# A minibinder against an ester cyclase, step by step

One phenylalanine on the target gathers more of the binder's side chains than any other residue in the site. The target is an ester cyclase from Actinomycetes, possibly a single domain of it, and the binder is a minibinder whose second and third helices make nearly all the contact. Nobody has made or tested any binder described here: structures and binding effects alike are computed predictions.

Target sequence: MHSLVSALLPTGTDPRSYTAEEQANIETVLRLRSAPFSQRKKYMHPAMVRHRWGFASLADITGMKDGAGYDARTCSDRVDTIEDLIAKGDRVWAVWTMRGTHTGQLFGIPATGRPIEVLETGIWRLQDGLVSEAWFFGDELRLLRQLGVVPDPLVRTAATLGPPVP

Starting binder: MTEEEREEIKELIDEILELIDKLMEIAEGRPSEFARQAMRFLEELFVVVTYLKRQKVPNPPTLAFLRFMLKALKKILRKFKKE

Folding the sequences together gives this model.
């Protein structure tokens, strides 16, 4: 176990505590998350189902799929920092902090140049070494506050799941 | 923000809330996967827009957001009309 999995597991976690299948599943998810969007399909089962909630639940109809994400089209400097990750059986679960700058259209809002920092989580189910099902949740309220859509009453009381927030 | 833009925000909020009510009724009367997904979107938007309605001083990004969401609601309505 000397791969991407070893480098990204929480400190003090023994990678050998995962089965070979679990280790491979973790690596697949990490490669998927690291890949440019154009290269992600090779990690996905052809019948993959995505579970989205909130504004992303109808991305295909509303067009948010193309501009609602936090990728190079909306956050060109996006960096995801994994806060925790576990695997069990055919599941991988992760929580990460997505950081970037609002550099393209998001929710109809032209680039504001404002910093974006939100906690996100995902659950992936794998079948035959490919992601077959995924659940995503992001902190949409915090995002709307950072974009200036809603007032930001109490930023200084925000908690973190990792290193201190700047 | 201009007084005209502030008035547009008020009008957009009212129109959005009215359309949400209409779309929720349609979705409840026509159970489907699309209706279930639409309900999730509508519920989230309802909470945000209801909160915005109570704000004294909306921001410029608020107007852009509301314009976008009205267009999204009209797309959802057209989808239901085709079915």
């Amino acid at each position: 176990m000397h791969s991407l999995v070893s480098a990204l597991l929480p400190t003090g976690t023994d990678p050998r505590s995962y089965t070979a299948e679990e280790q491979a599943n973790i690596e697949t998810v990490l490669r998927l998350r690291s890949a440019p969007f154009s290269q992600r399909k090779k990690y996905m089962h052809p019948a993959m189902v995505r579970h989205r909630w909130g504004f992303a639940s109808l991305a295909d109809i509303t067009g948010m799929k193309d501009g609602a994400g936090y990728d190079a089209r909306t956050c060109s400097d996006r960096v995801d920092t994994i806060e925790d990750l576990i695997a069990k059986g055919d599941r991988v679960w992760a929580v990460w902090t997505m950081r970037g700058t609002h550099t393209g259209q998001l929710f109809g809002i032209p680039a504001t140049g404002r910093p974006i920092e939100v906690l996100e989580t995902g659950i992936w189910r794998l079948q035959d070494g490919l992601v077959s099902e995924a659940w995503f949740f992001g902190d949409e309220l915090r995002l709307l506050r950072q974009l200036g859509v809603v007032p930001d009453p109490l930023v200084r009381t925000a908690a973190t799941l990792g290193p201190p927030v700047p | 923000m201009t007084e005209e833009e502030r008035e547009e925000i008020k009008e957009l909020i009212d129109e959005i809330l009215e359309l949400i009510d209409k779309l929720m009724e349609i979705a409840e009367g026509r159970p489907s996967e699309f209706a279930r997904q639409a309900m999730r979107f509508l519920e989230e938007l309802f909470v945000v827009v209801t909160y915005l309605k109570r704000q004294k001083v909306p921001n410029p990004p608020t107007l852009a957001f509301l314009r976008f969401m009205l267009k999204a609601l009209k797309k959802i309505l057209r989808k239901f009309k085709k079915e």

That phenylalanine is target F55. In the starting model, binder F41, E44, L45 and V48 approach it from helix 2, and binder F65 and M69 from helix 3. Around it lie three greasy patches of the target: L58 and I61, M64 and F107, and I109 with V149 to P151. Polar features are fewer, notably the acids D60, D66 and E140 and some exposed backbone. The starting binder is the first current lead, and each step is judged against whichever design holds that place.

## 1. E44->F/Q55->E/F65->Y

All three positions face the target. Binder E44 touches target G54 and F55, with its negative charge uncomfortably close to E140. Binder Q55 rests on P151, and binder F65 sits among F55, F107, L144 and V149.

The E44->F/Q55->E/F65->Y variant is predicted to engage the target less strongly than the current lead does, so the lead stays. F44 now touches F55 and E140, Y65 keeps its neighbors and adds I109, and E55 has no steady partner. The lost P151 contact may contribute, but the three swaps cannot be separated here.

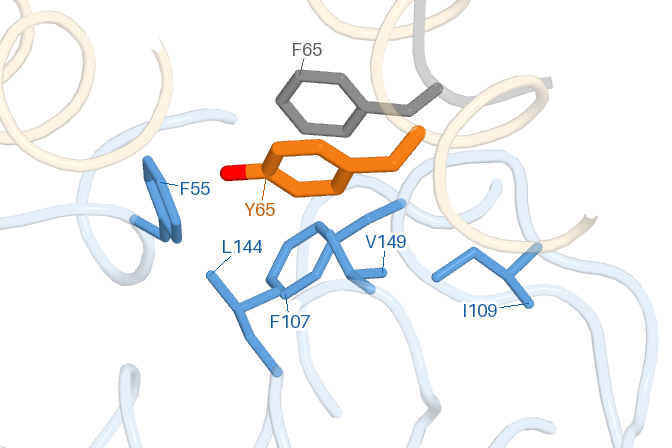
Close-up of F65->Y, with the old side chain in gray, the new one in orange and target residues F55, F107, I109, L144 and V149 in blue. The close-ups each come from a single predicted structure, whose polar contacts are dashed; the description keeps to bonds found in a majority of the models.

## 2. F68->W

Binder F68, on helix 3, lies against target M64, F107 and G108. The swap puts a larger aromatic ring in its place.

Predicted binding to the target after F68->W is unchanged, tentatively, and the lead is kept. W68 holds all the old contacts and also reaches D66, while binder A72 gains a touch on M64. The extra contact seems to add little, perhaps because a mostly nonpolar ring has little to offer an acid.

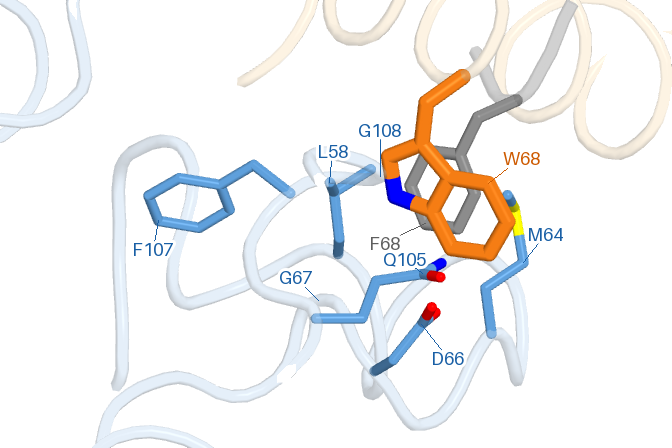
Close-up of F68->W beside target residues M64, D66, F107 and G108.

## 3. L45->I

Binder L45 sits mid-helix 2 and touches target F55. Isoleucine has the same size and greasiness but a different shape.

The modelled effect of L45->I is unfavorable for binding, and the lead does not change. I45 still meets F55, but binder M69, across on helix 3, loses its own contact with that ring. A subtle change in fit around F55 is a reasonable inference, though the contacts alone hardly explain the loss.

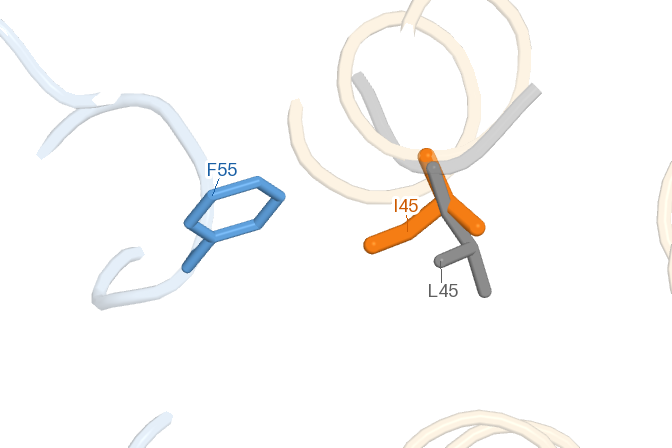
Close-up of L45->I beside target residue F55.

## 4. Q37->R

Binder Q37, early in helix 2, touches target L58, and its backbone hydrogen-bonds to S57. The swap brings in a long, positively charged side chain.

The Q37->R variant is likely, by prediction, to bind the target about as well as the current lead, which stays in place. R37 forms a salt bridge with target D60 but gives up the contacts with S57 and L58. Opposite charges attract, so the likeliest reading is an even trade of one kind of contact for another.

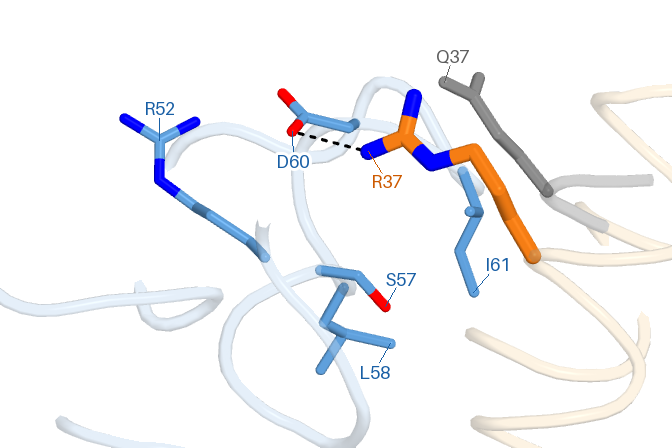
Close-up of Q37->R beside target residues S57, L58 and D60.

## 5. T62->F/A64->I/I76->F

These swaps all enlarge side chains on helix 3. The binder's T62 side chain hydrogen-bonds to the backbone of target V149, binder A64 touches I109, and binder I76 touches L58.

With T62->F/A64->I/I76->F introduced, the predicted verdict is a large impairment, and the lead stands. F62 loses the hydrogen bond and only grazes V149. I64 gains ground, meeting G108, I109 and P110, while F76 shifts from L58 to I61. These contacts do not account for so large a drop, and nothing here isolates one swap as the cause.

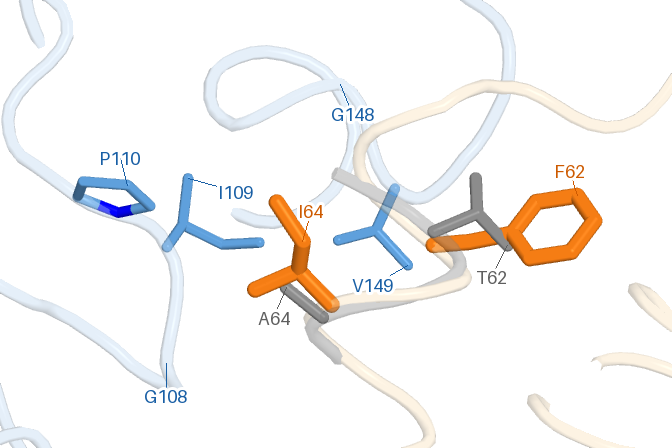
Close-up of A64->I and T62->F beside target residues G108, I109, P110, G148 and V149.

## 6. P61->L

Binder P61 opens helix 3 and lies against target I109, G148 and V149. Leucine is also greasy but far more flexible.

The P61->L variant is predicted to engage the target as strongly as the current lead does, so there is no change of lead. That is surprising given the contacts: L61 keeps only G148, binder N59 and T62 lose their hydrogen bonds to the backbone of G148 and V149, and binder A64 lets go of I109. The contacts do not explain why this costs nothing.

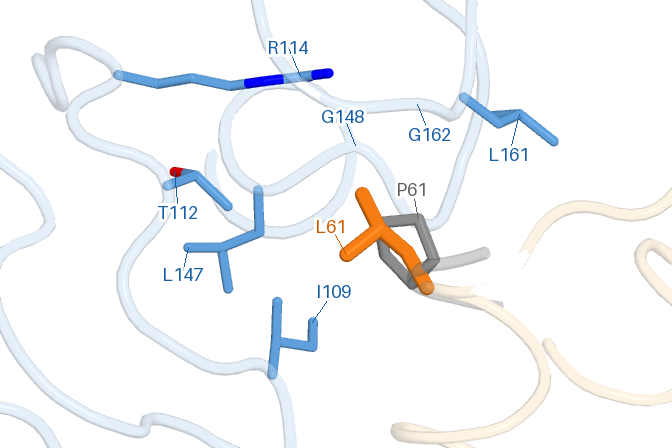
Close-up of P61->L beside target residues I109, L147 and G148.

## 7. E44->Q/L45->I/Q55->M

Here L45->I returns in company. Binder E44 touches target G54 and F55 near the like-charged E140, L45 touches F55, and Q55 touches P151.

Binding after E44->Q/L45->I/Q55->M is predicted to be unchanged, tentatively, and the lead remains. Q44 keeps both neighbors and hydrogen-bonds to E140, while I45 and M55 hold the contacts of the residues they replace. Removing a negative charge beside E140 may help offset the cost L45->I shows alone, but this combination cannot prove it.

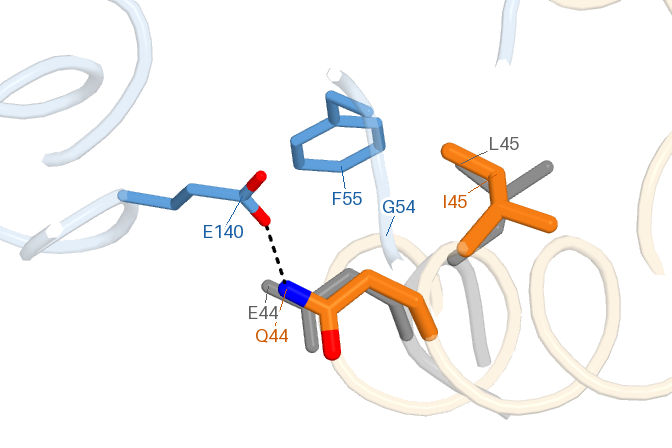
Close-up of E44->Q and L45->I beside target residues G54, F55 and E140.

## 8. L45->W/F68->Y/I76->S

Binder L45 touches target F55, F68 lies against M64, F107 and G108, and I76 covers L58. The swaps bring a bulky ring, a hydroxyl-bearing ring and a small polar side chain.

The computed effect of L45->W/F68->Y/I76->S is strongly unfavorable for binding, and the lead is unchanged. W45 still meets F55, but binder F41 and E44 lose it. Y68 keeps its neighbors and adds L58, while S76 makes only glancing contact with I61 and T62 of the target. Serine is a poor match for a greasy patch, which may be part of the reason, but the shares remain unknown.

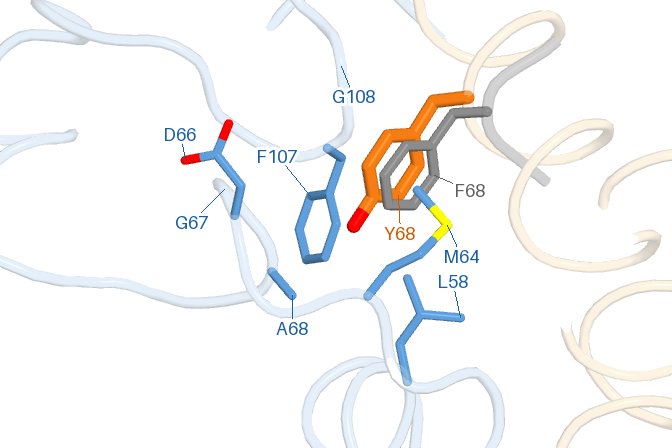
Close-up of F68->Y beside target residues L58, M64, F107 and G108.

## 9. P61->I/F68->L/I76->L

All three swaps stay greasy. Binder P61 touches target I109, G148 and V149, F68 touches M64, F107 and G108, and I76 touches L58.

The P61->I/F68->L/I76->L variant is likely, on the model's account, to bind the target less avidly than the current lead, which is retained. I61 and L68 keep their neighbors, but L76 drops L58 and only brushes I61. Nearby, binder T62 loses its hydrogen bond to V149, and V48 loses L144. Weaker greasy contact at position 76 is one possible reason, not an isolated one.

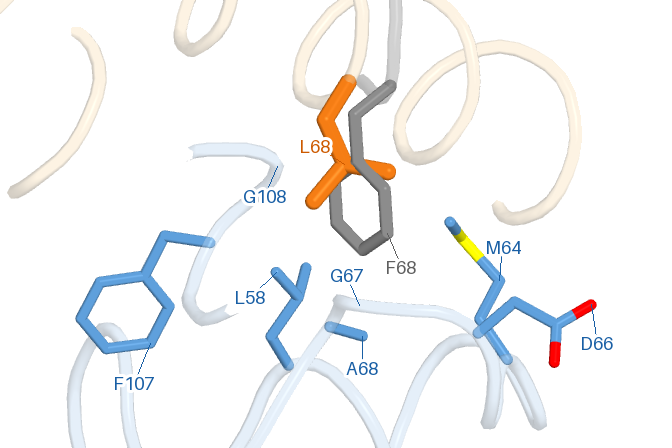
Close-up of F68->L beside target residues M64, F107 and G108.

## 10. F41->T

Binder F41, in the middle of helix 2, spreads over target F55, L58 and T62, and its backbone hydrogen-bonds to S57. Threonine is much smaller and carries a hydroxyl.

If F41->T is introduced, the predicted verdict for binding is no change, and the lead holds. T41 touches G54 and I61 instead, with hydrogen bonds to S57 and to the backbone of G54. New polar contacts plausibly make up for the lost aromatic surface.

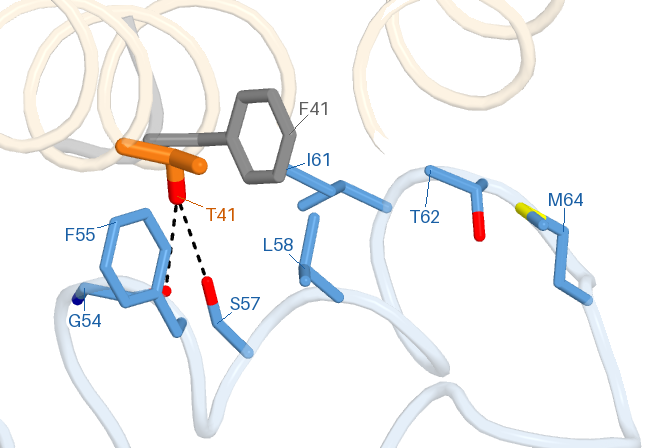
Close-up of F41->T beside target residues G54, F55, S57, L58, I61 and T62.

## 11. F41->H/L52->I/T62->L

Binder F41 has the contacts just described. Binder L52 touches target V149, and the T62 side chain hydrogen-bonds to that residue's backbone.

The F41->H/L52->I/T62->L variant is expected to engage the target as strongly as the current lead does, and the lead carries on. H41 stays on F55 and L58 and adds I61, I52 moves to V150, and L62 loses the hydrogen bond, merely skimming V149. Retained ring contact at position 41 may help hold the balance, but the separate effects are hidden.

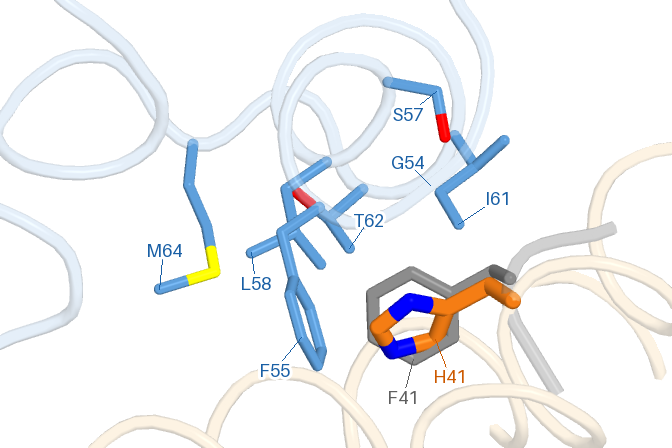
Close-up of F41->H beside target residues F55, S57, L58, I61 and T62.

## 12. F65->Y

This swap from step 1 now stands alone. Binder F65 sits among target F55, F107, L144 and V149.

Binding to the target after F65->Y is predicted to be unchanged, tentatively, so the lead is kept. Y65 trades F55 for I109 and keeps the rest, while binder A64 loses I109. The two rings are alike in size, which probably explains the tolerance. It also makes this swap an unlikely sole cause of the loss in step 1.

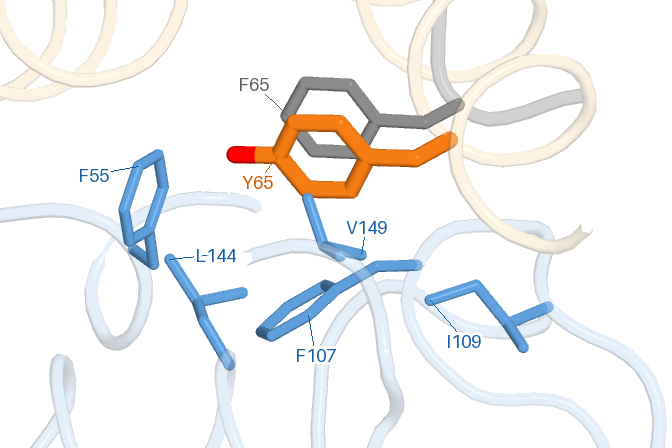
Close-up of F65->Y beside target residues F55, F107, I109, L144 and V149.

## 13. F41->L/L52->V/M69->F

Greasy residues replace greasy residues throughout. Binder F41 covers target F55, L58 and T62, L52 touches V149, and M69 touches F55 and F107.

The modelled effect of F41->L/L52->V/M69->F is neutral for binding, and the lead stays. L41 meets G54, F55, L58 and I61, F69 adds L58 to its neighbors, and the shorter V52 has only a faint contact with V149. Greasy surface lost in one place appears to be regained in another.

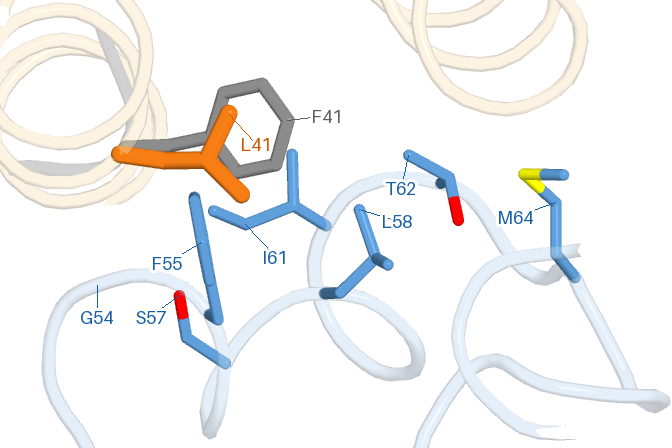
Close-up of F41->L beside target residues G54, F55, L58, I61 and T62.

## 14. A64->Y/A72->G/K75->I

Three helix 3 positions change. Binder A64 touches target I109, A72 touches T62, and K75 lies along I61.

The A64->Y/A72->G/K75->I variant is likely, as predicted, to bind the target more avidly than the current lead. It becomes the new lead, and all three swaps carry forward. Y64 covers I109 and P110, I75 reaches T62 and M64, and G72 has only slight contact with the target. Added nonpolar contact from Y64 and I75 is the plausible reason, though the three swaps are never separated.

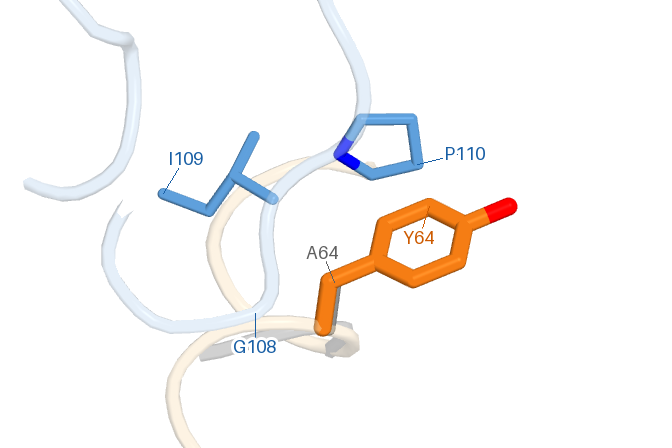
Close-up of A64->Y beside target residues G108, I109 and P110.

## 15. E44->Q

In the new lead, binder E44 has only loose contact with target G54 and F55. The swap removes its charge and keeps its length.

If E44->Q is introduced, the verdict for binding is predicted to be no change, and E44 stays. Q44 sits more firmly on G54 and F55 and hydrogen-bonds to E140. The gain may be small because such a bond replaces contacts both partners can make with water.

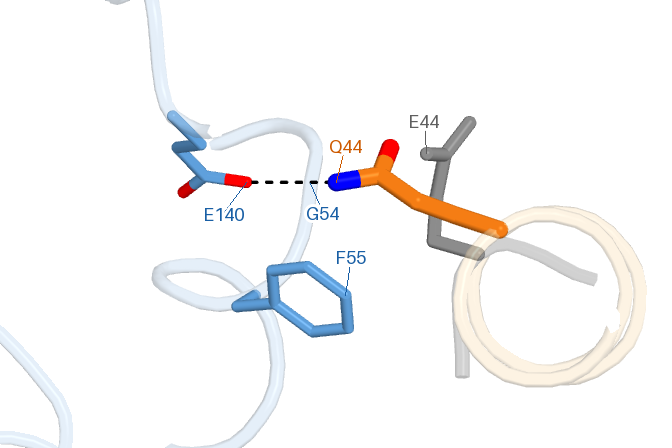
Close-up of E44->Q beside target residues G54, F55 and E140.

## 16. F68->H

Binder F68 in the current lead touches target L58, M64, A68, F107 and G108. Histidine keeps an aromatic ring but makes it smaller and polar.

The F68->H variant is predicted to engage the target more strongly than the current lead did, so it takes over as lead with H68 in place. H68 stays against M64, F107 and G108, and it both touches and hydrogen-bonds to D66. A polar ring that can carry positive charge suits an acid beside a greasy patch, which is the likely reason.

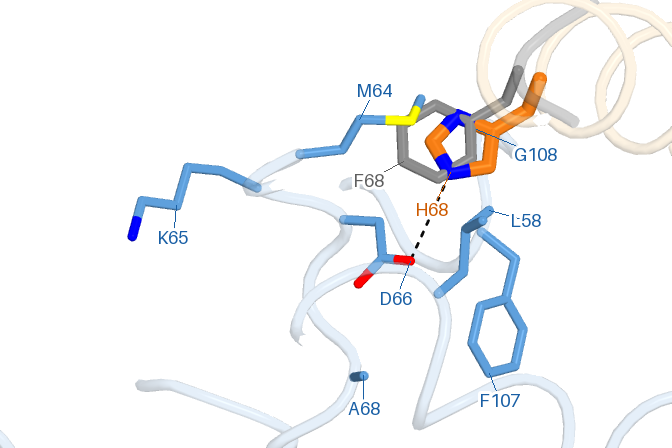
Close-up of F68->H beside target residues M64, D66, F107 and G108.

## 17. A38->E/P61->I/I75->T

Binder A38 lies loosely near target I61. Binder P61 now touches L147, G148 and V149, and I75 touches T62 and M64.

Binding after A38->E/P61->I/I75->T is predicted to be reduced, tentatively, and the lead stands. E38 presses on I61, the new I61 of the binder moves to target I109 and T112, and T75 loses M64. Binder N59 also loses its hydrogen bond to G148. A charged group on a greasy residue and less greasy contact at position 75 both fit the loss, without being separable.

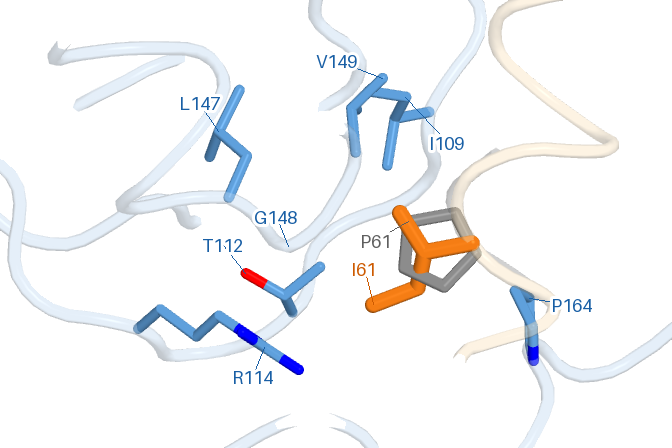
Close-up of P61->I beside target residues I109, T112, L147, G148 and V149.

## 18. P61->L

The swap from step 6 meets a different lead. Binder P61 touches target L147, G148 and V149.

The computed effect of P61->L is unfavorable for binding this time, and P61 stays. L61 keeps G148 and adds T112 but leaves L147 and V149. Elsewhere, binder H68 loses its hydrogen bond to D66, Y64 loses I109, and L52 loses V150. The lost polar contact with D66 may explain why the same swap costs more here than before.

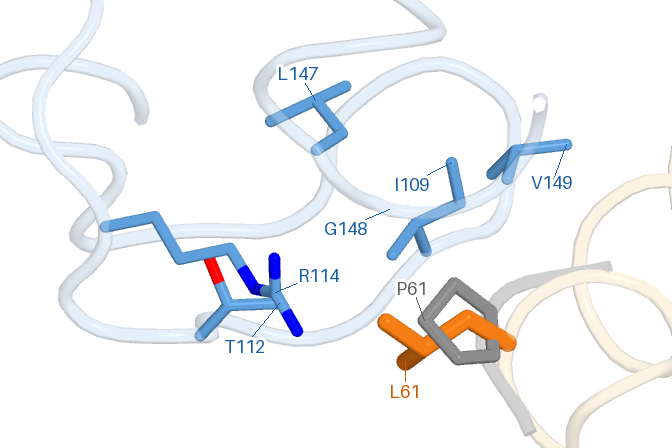
Close-up of P61->L beside target residues T112, L147, G148 and V149.

## The final design

The best design is the start with A64->Y/F68->H/A72->G/K75->I, and its predicted binding is far better than the start's.

Final binder: MTEEEREEIKELIDEILELIDKLMEIAEGRPSEFARQAMRFLEELFVVVTYLKRQKVPNPPTLYFLRHMLKGLKIILRKFKKE

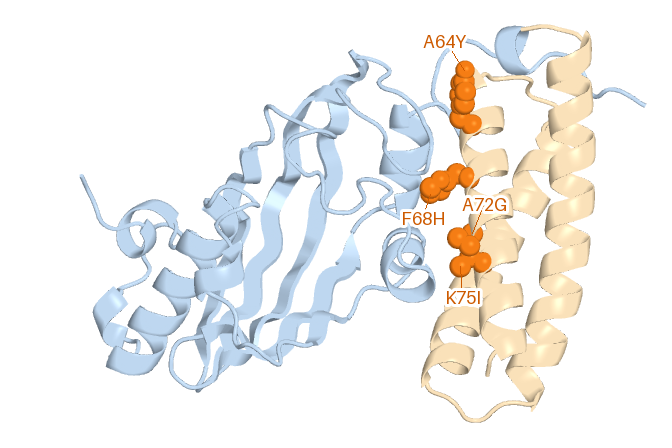
The whole final complex, with the target pale blue, the binder pale orange and the side chains that differ from the start shown as orange spheres.

## What this target wants from a binder

The predictions favor a greasy two-helix surface around target F55, with polar groups placed where the target can answer them.

Binder position 68 gives the clearest lesson. Histidine, tested alone, is favored because it meets D66 while staying on M64 and F107. Tryptophan gains nothing, and leucine and tyrosine appear only in losing combinations.

Positions 64, 72 and 75 improve as a set. Tyrosine at 64 and isoleucine at 75 suit the greasy residues they meet, but their shares, and that of glycine at 72, are unknown.

Keep proline at 61: leucine is neutral in the first lead and harmful in the later one, and isoleucine appears only in losing combinations. Leucine at 45 is the safer choice, since isoleucine alone is worse, though one combination hides that cost. Isoleucine at 76 also deserves caution, as every combination replacing it loses.

Other positions are forgiving. Position 41 accepts threonine alone, and histidine or leucine in combination. Position 65 accepts either phenylalanine or tyrosine, 44 either glutamate or glutamine, and 37 either glutamine or arginine.

What to avoid is less certain, because the largest losses come from combined swaps. The predictions advise against changing several contact residues on helix 3 at once, and against assuming that an added contact means tighter binding.